Side-chain replacements in a minibinder directed at a Paenibacillus acyl carrier protein

The starting design was an 83-residue helical minibinder that laid its first two helices against a largely helical, acidic face of an acyl carrier protein from Paenibacillus.

Target sequence: MLNETNAFERLKKVLAESLDIEPNDIQLNQKLFVDYTVESTETLEITFRLEQEFDLTMEDDEFWNIANLIANNGMYNGKFTEEAVQLIQSNFDISEDVIQSLDSPFSIYHHITINDLLKYTLKKTNNS

Starting binder sequence: RRRRRREDKIERLLELIEEVVEKAGDRGDREKVIRRIRSYINRFIFMPFYQREVNNDNDDDDDDVVVEVVVYLLELLEELEKN

Predicted starting complex, target first:
């Protein structure tokens, strides 16, 4: 059985190895792309290491690819559609007020936290 | 310094991918690796990623490195998919 505390320690290992950072500096409220400047190649390394560590399959359309999923049809007249908000909130703990303040679907990445990645990891391991 | 860090990370990523491919000697693991590589290529080629919004100053350098990685991944896919 995988509990949240144990999963977080293992996620710290994955992130520390992928990003060359100290695992003890990692906190759940940190913004993955802003606080650690994660690059596109690092997201693939995180994915491979995460899948190995937790024996799971990570779907890019459920996490890394969120902005591309909504880029064509997710905003209308400067607002995210109801469907886009629901899609974002299905995997990310971002309030609608924050979502509607964004000027681009790609600004979503500024708000993805380590806690979002942990919850995704728990969801994928518990559903297997 | 950032360019050097990126080049080192790419080399490490390629080594990791090679290790995963070697461990995926059976059919099931090999197909999982193929699917992941295709997904990564799609992120870089067709649906641009967060990096441009965070690091605007080095977009040209990032594009060259991304192309090199994509070419490598396409060659790796071809190798993985033969016979």
């Amino acid at each position: 059985m995988l509990n949240e505390t144990n999963a977080f320690e293992r996620l710290k290992k994955v992130l520390a190895e992928s990003l060359d950072i100290e695992p003890n500096d990692i906190q759940l409220n940190q913004k993955l792309f802003v606080d650690y400047t994660v690059e596109s190649t690092e997201t693939l390394e995180i994915t491979f290491r995460l899948e190995q560590e937790f024996d799971l399959t990570m779907e890019d359309d459920e996490f890394w690819n969120i902005a591309n999923l909504i880029a064509n049809n997710g905003m209308y007249n400067g607002k995210f559609t109801e469907e886009a908000v629901q899609l974002i909130q299905s995997n990310f703990d971002i309030s609608e007020d924050v979502i509607q303040s964004l000027d681009s679907p790609f600004s979503i990445y500024h708000h993805i936290t380590i806690n979002d990645l942990l919850k995704y990891t728990l969801k994928k391991t518990n559903n297997s | 310094r950032r360019r050097r860090r990126r080049e080192d990370k790419i080399e490490r990523l390629l080594e990791l991918i090679e290790e995963v491919v070697e461990k995926a000697g059976d059919r099931g693991d090999r197909e999982k690796v193929i699917r992941r590589i295709r997904s990564y290529i799609n992120r870089f080629i067709f649906m641009p990623f967060y990096q441009r919004e965070v690091n605007n100053d080095n977009d040209d350098d990032d594009d060259d490195v991304v192309v090199e990685v994509v070419v490598y991944l396409l060659e790796l896919l071809e190798e993985l998919e033969k016979n």

Basic residues early in binder helix 1 paired with target Asp20, Glu39, Glu42 and Glu45, and aliphatic residues farther along rested on target Leu44 and Phe48. Helix 2 ran from target Glu59 past Trp64 to Phe106. All structures and effects on binding described here were computed predictions, plausible but not measured. Each round altered the best design so far, called the parent sequence.

Round 1 put glutamine in place of Arg43, a helix 2 residue that hydrogen-bonded to target Thr43, paired with Asp60 and lay against Trp64. The predicted outcome was a large gain in binding, and the replacement was kept. Gln43 gave up the salt bridge but added hydrogen bonds to target Thr47 and the Thr43 backbone. Despite the acidic surroundings, this site appeared to suit a smaller, uncharged side chain.

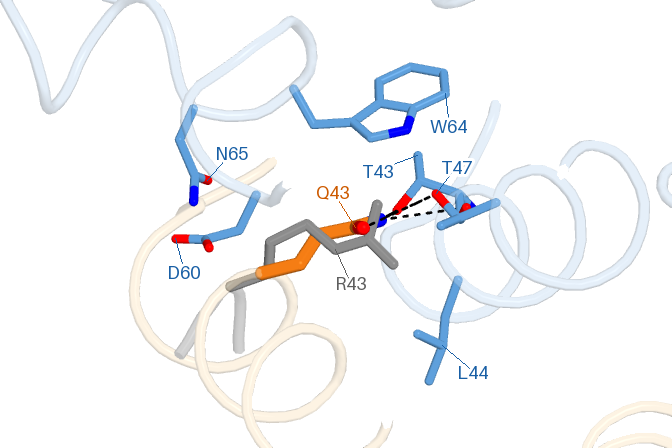
Glutamine (orange) in place of Arg43 (gray), with target residues including Thr43, Thr47, Asp60 and Trp64 in blue. Here and below, any dashes link polar atoms that lie close in one sampled model; the text counts only contacts that most of the models share.

Round 2 placed alanine at Leu16, which touched target Phe48, and leucine at Gln51, which had no stable contact. Predicted affinity improved, and both were carried forward. Ala16 still reached Phe48, while Leu51 met target Phe33 and Glu39. The added nonpolar contact may have helped, although neither replacement was tested alone.

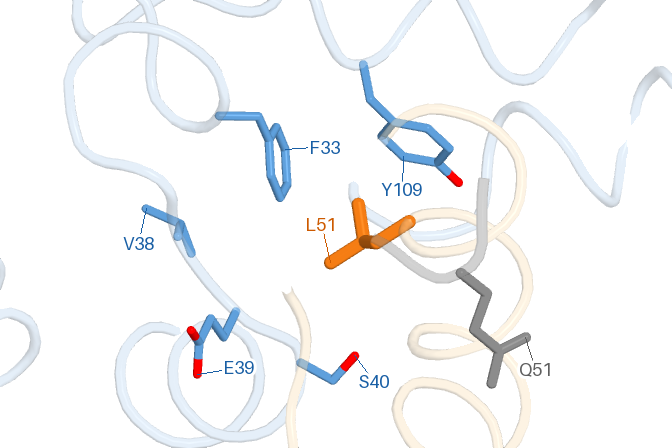
Leucine in place of Gln51, with target Phe33, Glu39 and Ser40.

Round 3 put histidine in place of Arg3, which made no lasting contact with the target. The variant was predicted to bind on a par with the parent sequence and was not adopted. His3 likewise found no partner, consistent with a position outside the interface.

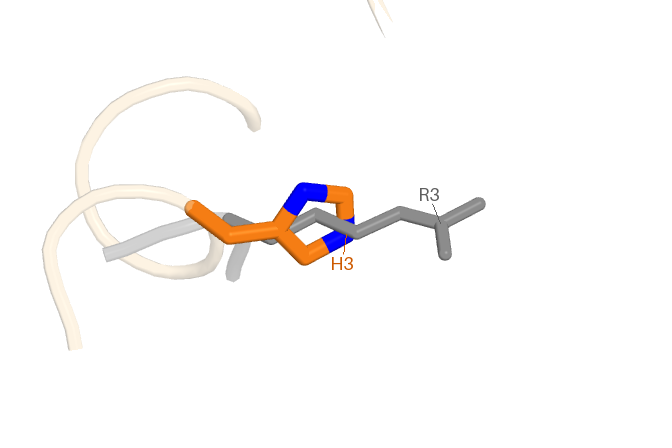
Histidine in place of Arg3, with no target residue near enough to draw.

Round 4 tried asparagine in place of Phe44, which rested on target Ser40, Thr41 and Leu44. This variant was expected to bind far less tightly than the parent sequence and was dropped. It could not be placed reliably on the target, so its contacts were unknown. A small polar amide presumably could not supply the nonpolar packing of the ring.

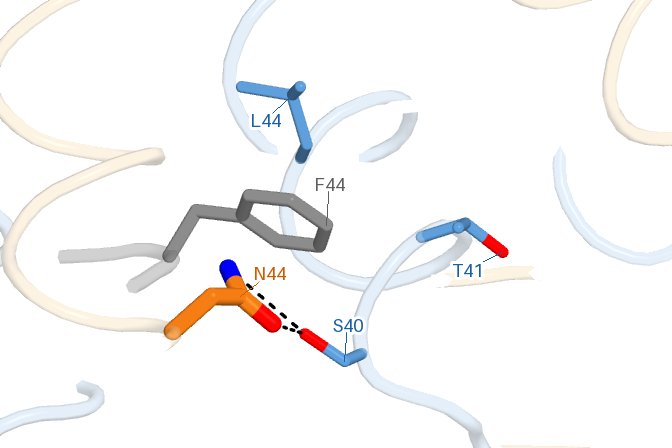
Asparagine in place of Phe44, with target Ser40, Thr41 and Leu44.

Round 5 combined leucine in place of the same Phe44 with histidine in place of the unengaged Arg3. The pair left modelled binding about where it was, and the parent sequence stood. The binder shifted, with its Leu44 touching only target Leu44 and its His3 reaching target Glu39. Position 44 therefore seemed to need hydrophobic character more than an aromatic ring.

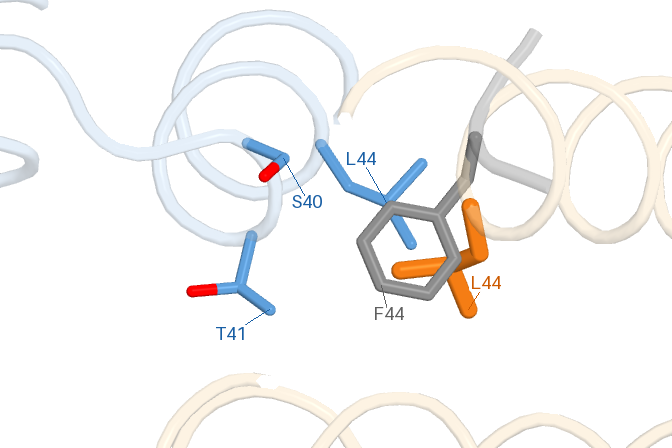
Leucine in place of Phe44, with target Ser40, Thr41 and Leu44.

Round 6 introduced valine in place of Met47, which contacted target Ser40, Thr43 and Trp64, with tyrosine for Phe49 and alanine for Val67, neither a steady contact. The predicted effect was weaker binding, and the set was discarded. Val47 fell short of Trp64, a possible cause, while the other two positions stayed off the target.

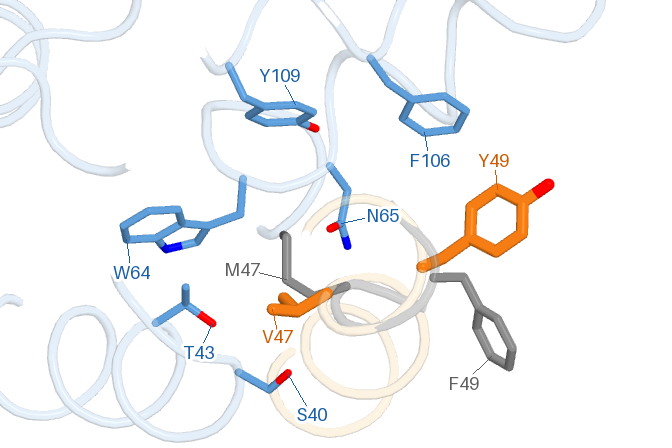
Valine in place of Met47 and tyrosine in place of Phe49, with target Ser40, Thr43 and Trp64.

Round 7 changed Met47 alone, to isoleucine. The computed outcome was a loss of binding, so methionine stayed. Ile47 touched target Ser40 but neither Thr43 nor Trp64, suggesting that a branched side chain lacked the necessary reach.

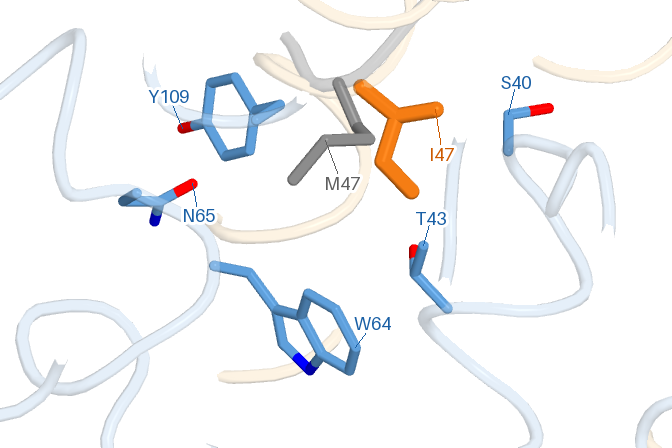
Isoleucine in place of Met47, with target Ser40, Thr43 and Trp64.

Round 8 put alanine in place of Ser39, methionine in place of Gln43 and tyrosine in place of Pro48. Ser39 had bonded to the backbone of target Asp60, Gln43 had engaged target Thr43, Thr47 and Trp64, and Pro48 had touched target Ser40. Predicted affinity improved, and all three entered the parent sequence. Met43 lay among target Thr43, Leu44, Thr47 and Trp64, Ala39 rested on Asp60, and Tyr48 only grazed Ser40. Flexible nonpolar packing may have outweighed the lost hydrogen bonds, but the contributions were not separated.

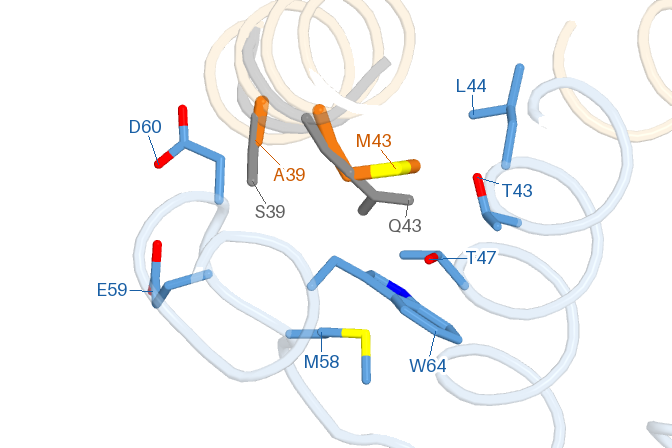
Methionine in place of Gln43 and alanine in place of Ser39, with target Thr43, Leu44, Thr47, Asp60 and Trp64.

Round 9 placed valine at Met47, now against target Phe33, Thr43, Trp64 and Tyr109, and threonine at Asp59, a loop residue skimming target Glu39. The variant was predicted to fall below the parent sequence as a binder and was set aside. Val47 reached only target Ser40 and Thr43, losing its aromatic partners, while Thr59 remained peripheral.

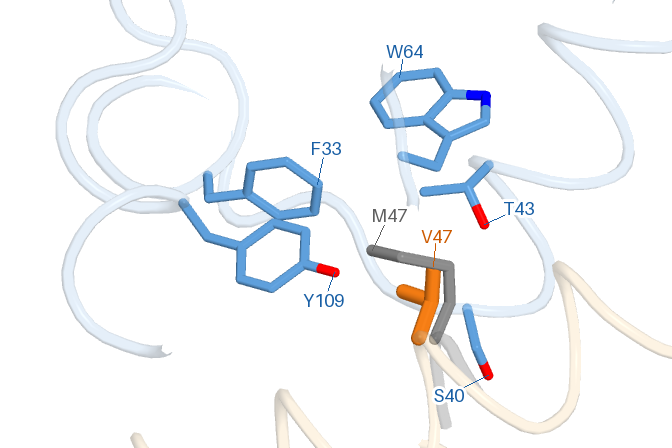
Valine in place of Met47, with target Phe33, Thr43, Trp64 and Tyr109.

Round 10 tested threonine in place of Asp59, beside target Glu39. Taken alone, it was expected to give binding about as tight as before, and it was not retained. The glancing contact was unchanged, which pointed to Val47 as the cause of the preceding loss.

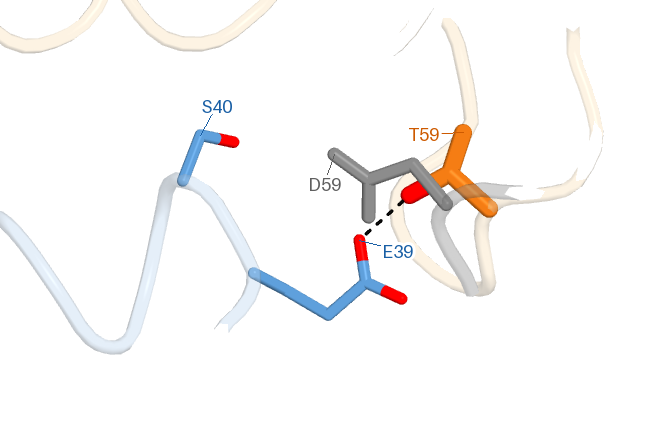
Threonine in place of Asp59, with target Glu39 and Ser40.

Round 11 put phenylalanine in place of both Val20, which touched target Phe48, and Met43, which sat among target Thr43, Leu44, Thr47 and Trp64. Together they shifted predicted binding unfavorably and were dropped. Phe20 added target Gln52, but Phe43 lost target Leu44 and Thr47. A rigid ring may have fitted poorly at either position.

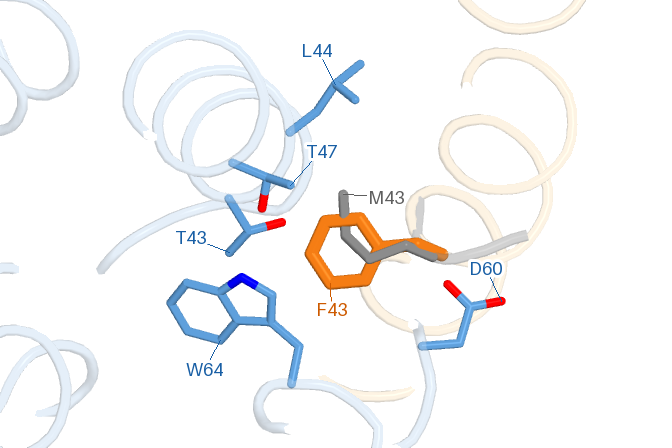
Phenylalanine in place of Met43, with target Thr43, Leu44, Thr47 and Trp64.

Round 12 put histidine in place of the same Met43, with leucine for Ile17, on target Phe48, and lysine for Tyr48, near target Ser40. The expected effect was weaker binding, and none was kept. His43 formed hydrogen bonds to target Thr43, Asp60 and the Leu44 backbone, while binder Ala39 lost its contact and Asn42 its hydrogen bond with that aspartate. Leu17 and Lys48 made the same contacts as their predecessors. The new polar bonds may have come at the expense of neighboring interactions.

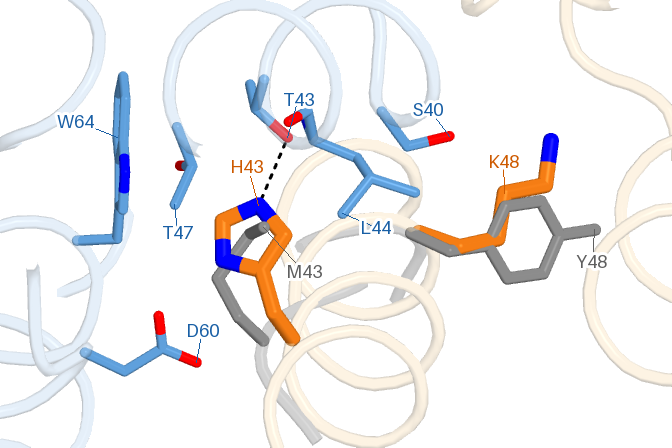
Histidine in place of Met43 and lysine in place of Tyr48, with target Ser40, Thr43, Leu44 and Asp60.

Round 13 tried tyrosine in place of Arg36, which formed salt bridges with target Glu51 and Glu59, touched Thr57 and bonded to the Met58 backbone. The predicted outcome was a large loss of binding, and arginine stayed. Tyr36 merely leaned on Glu51 and Thr57. A neutral ring apparently could not stand in for a positive charge between carboxylates.

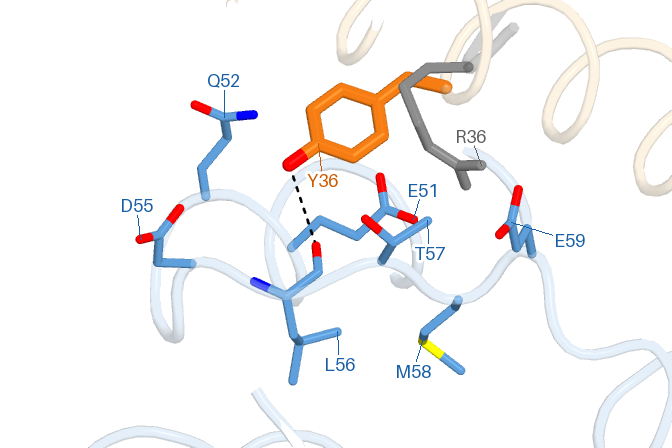
Tyrosine in place of Arg36, with target Glu51, Thr57, Met58 and Glu59.

Round 14 combined threonine in place of Ile17, on target Phe48, with glutamine for Met43 and valine for Met47, both against target Thr43 and Trp64. Computed affinity was greatly reduced, and the variant was discarded. Thr17 made no stable contact, Gln43 recovered its hydrogen bonds, and Val47 touched only target Ser40 and Trp64. Nonpolar packing was probably eroded at several sites together.

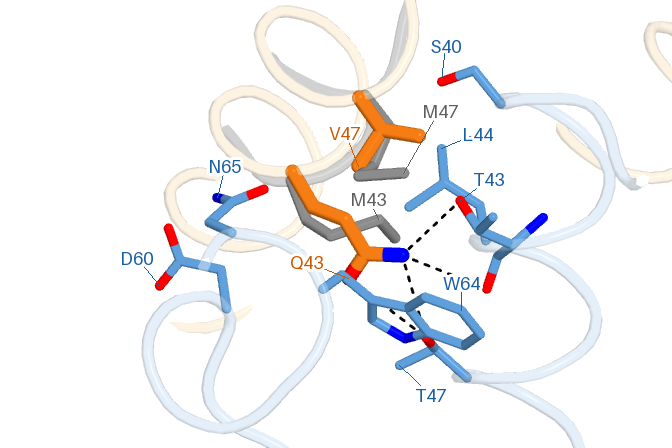
Glutamine in place of Met43 and valine in place of Met47, with target Ser40, Thr43, Thr47 and Trp64.

Round 15 put glutamate in place of Tyr50, which bonded to target Asn65 and Asn68 and lay on Phe106 and Tyr109. It also placed glutamine at Asp59 and isoleucine at Val69, which brushed target Glu39 and Leu44, respectively. In predicted binding the variant stood alongside the parent sequence, which was retained. Glu50 lost the asparagines but kept both aromatic partners and hydrogen-bonded to Tyr109, Ile69 met target Thr41, and Gln59 stayed marginal. Gains and losses may have cancelled.

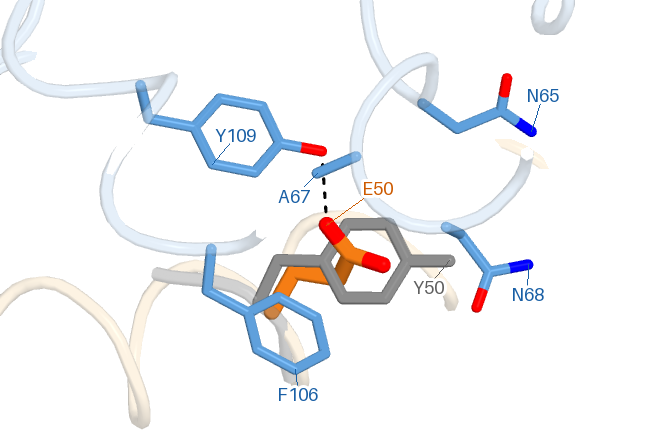
Glutamate in place of Tyr50, with target Asn65, Asn68, Phe106 and Tyr109.

Round 16 placed alanine at Ile17, on target Phe48, and glutamate at Tyr40, which covered target Leu44, Thr47 and Phe48 and hydrogen-bonded to Glu51. The variant was expected to bind far less tightly and was rejected. Ala17 still touched Phe48, but Glu40 brought a negative charge close to target Glu51, which lost its salt bridge to binder Arg36. Repulsion and reduced nonpolar bulk could both have contributed.

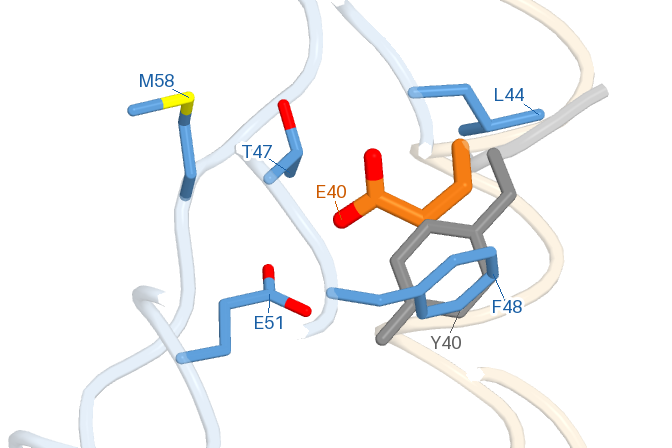
Glutamate in place of Tyr40, with target Leu44, Thr47, Phe48 and Glu51.

Round 17 introduced glutamate in place of Arg5, by then without a steady partner, phenylalanine for Leu13, on target Leu44, Glu45 and Phe48, and serine for Ala39, on target Asp60. The set shifted modelled binding unfavorably and was not kept. Glu5 stayed free and Phe13 kept the same partners. Ser39 bonded to target Asp60, but binder Asn42 lost that residue and Arg36 lost target Glu59. The contacts did not single out a cause.

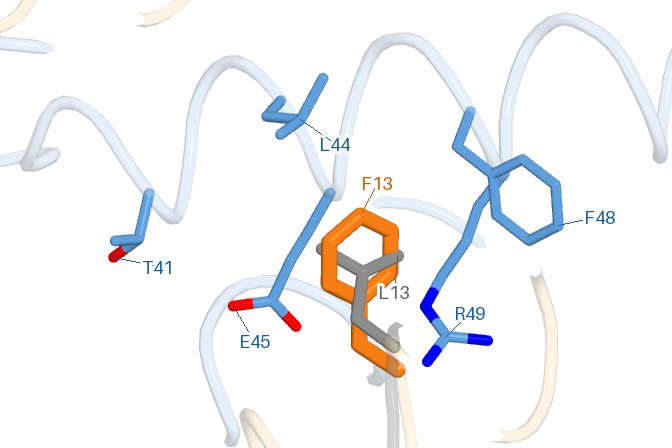
Phenylalanine in place of Leu13, with target Leu44, Glu45 and Phe48.

Round 18 put glutamine in place of the free Arg5, isoleucine in place of Lys9 and tryptophan in place of Tyr40. Lys9 had paired with target Glu42, touched Asp20 and bonded to the Ser18 backbone, while Tyr40 had spanned target Leu44 to Glu51. Binding was predicted to weaken, and the parent sequence stood. Gln5 and Ile9 scarcely reached the target, and Trp40 kept the Glu51 hydrogen bond but lost target Thr47. Loss of the lysine's polar interactions was one plausible explanation.

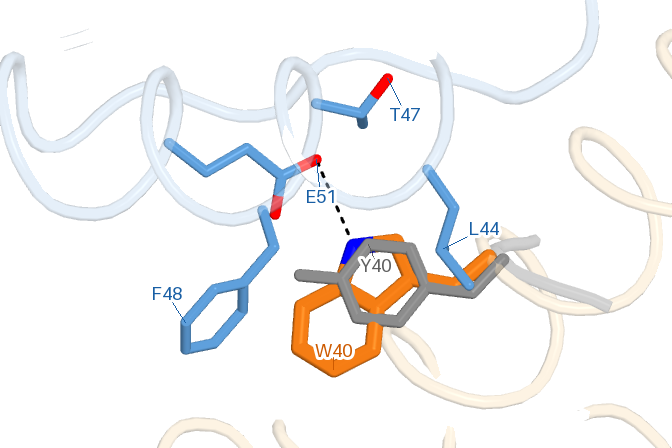
Tryptophan in place of Tyr40, with target Leu44, Thr47, Phe48 and Glu51.

Round 19 tested threonine alone in place of Ile17, against target Phe48. The predicted outcome was a large loss of binding, and isoleucine was retained. Thr17 hardly reached Phe48, and binder Val20 also lost contact with that ring. A smaller, polar residue seemed to loosen the whole hydrophobic cluster, which could account for much of the loss in round 14.

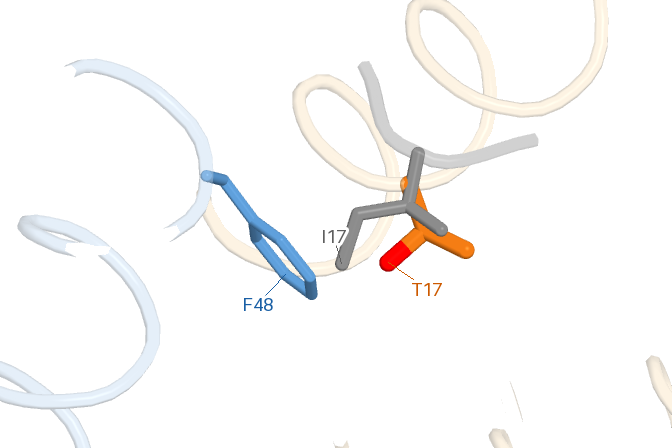
Threonine in place of Ile17, with target Phe48.

The best design overall was that of round 8, which differed from the start by Ala16, Ala39, Met43, Tyr48 and Leu51. It was predicted to bind far better than the starting design, through a confidently modelled interface.

Final binder sequence: RRRRRREDKIERLLEAIEEVVEKAGDRGDREKVIRRIRAYINMFIFMYFYLREVNNDNDDDDDDVVVEVVVYLLELLEELEKN

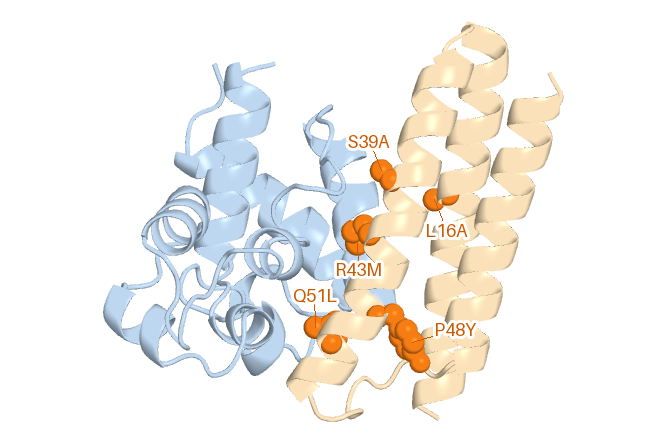
The final complex, with the target in pale blue, the binder in pale orange and side chains that differ from the start as orange spheres.

Overall, the predictions favored a nonpolar core flanked by positive charges. In the core they favored isoleucine at binder position 17 against target Phe48, a hydrophobic residue at 44 against target Leu44, and long, flexible methionines at 43 and 47 around target Trp64, although Met43 was only assessed alongside other replacements. At the edges they favored Arg36 between target Glu51 and Glu59 and, on evidence from combined replacements, Tyr40 beside Glu51, Lys9 near target Glu42 and Leu51 on target Phe33. Binder positions 3 and 59, and apparently 50, tolerated change. The predictions argued against small polar residues at 17 or 44, β-branched residues at 47 and removal of the charge at 36, and, less certainly, against rings at 43 or an acid at 40. Charge pairing alone was no sure guide on this acidic target, since glutamine was strongly preferred to a salt-bridged arginine at 43.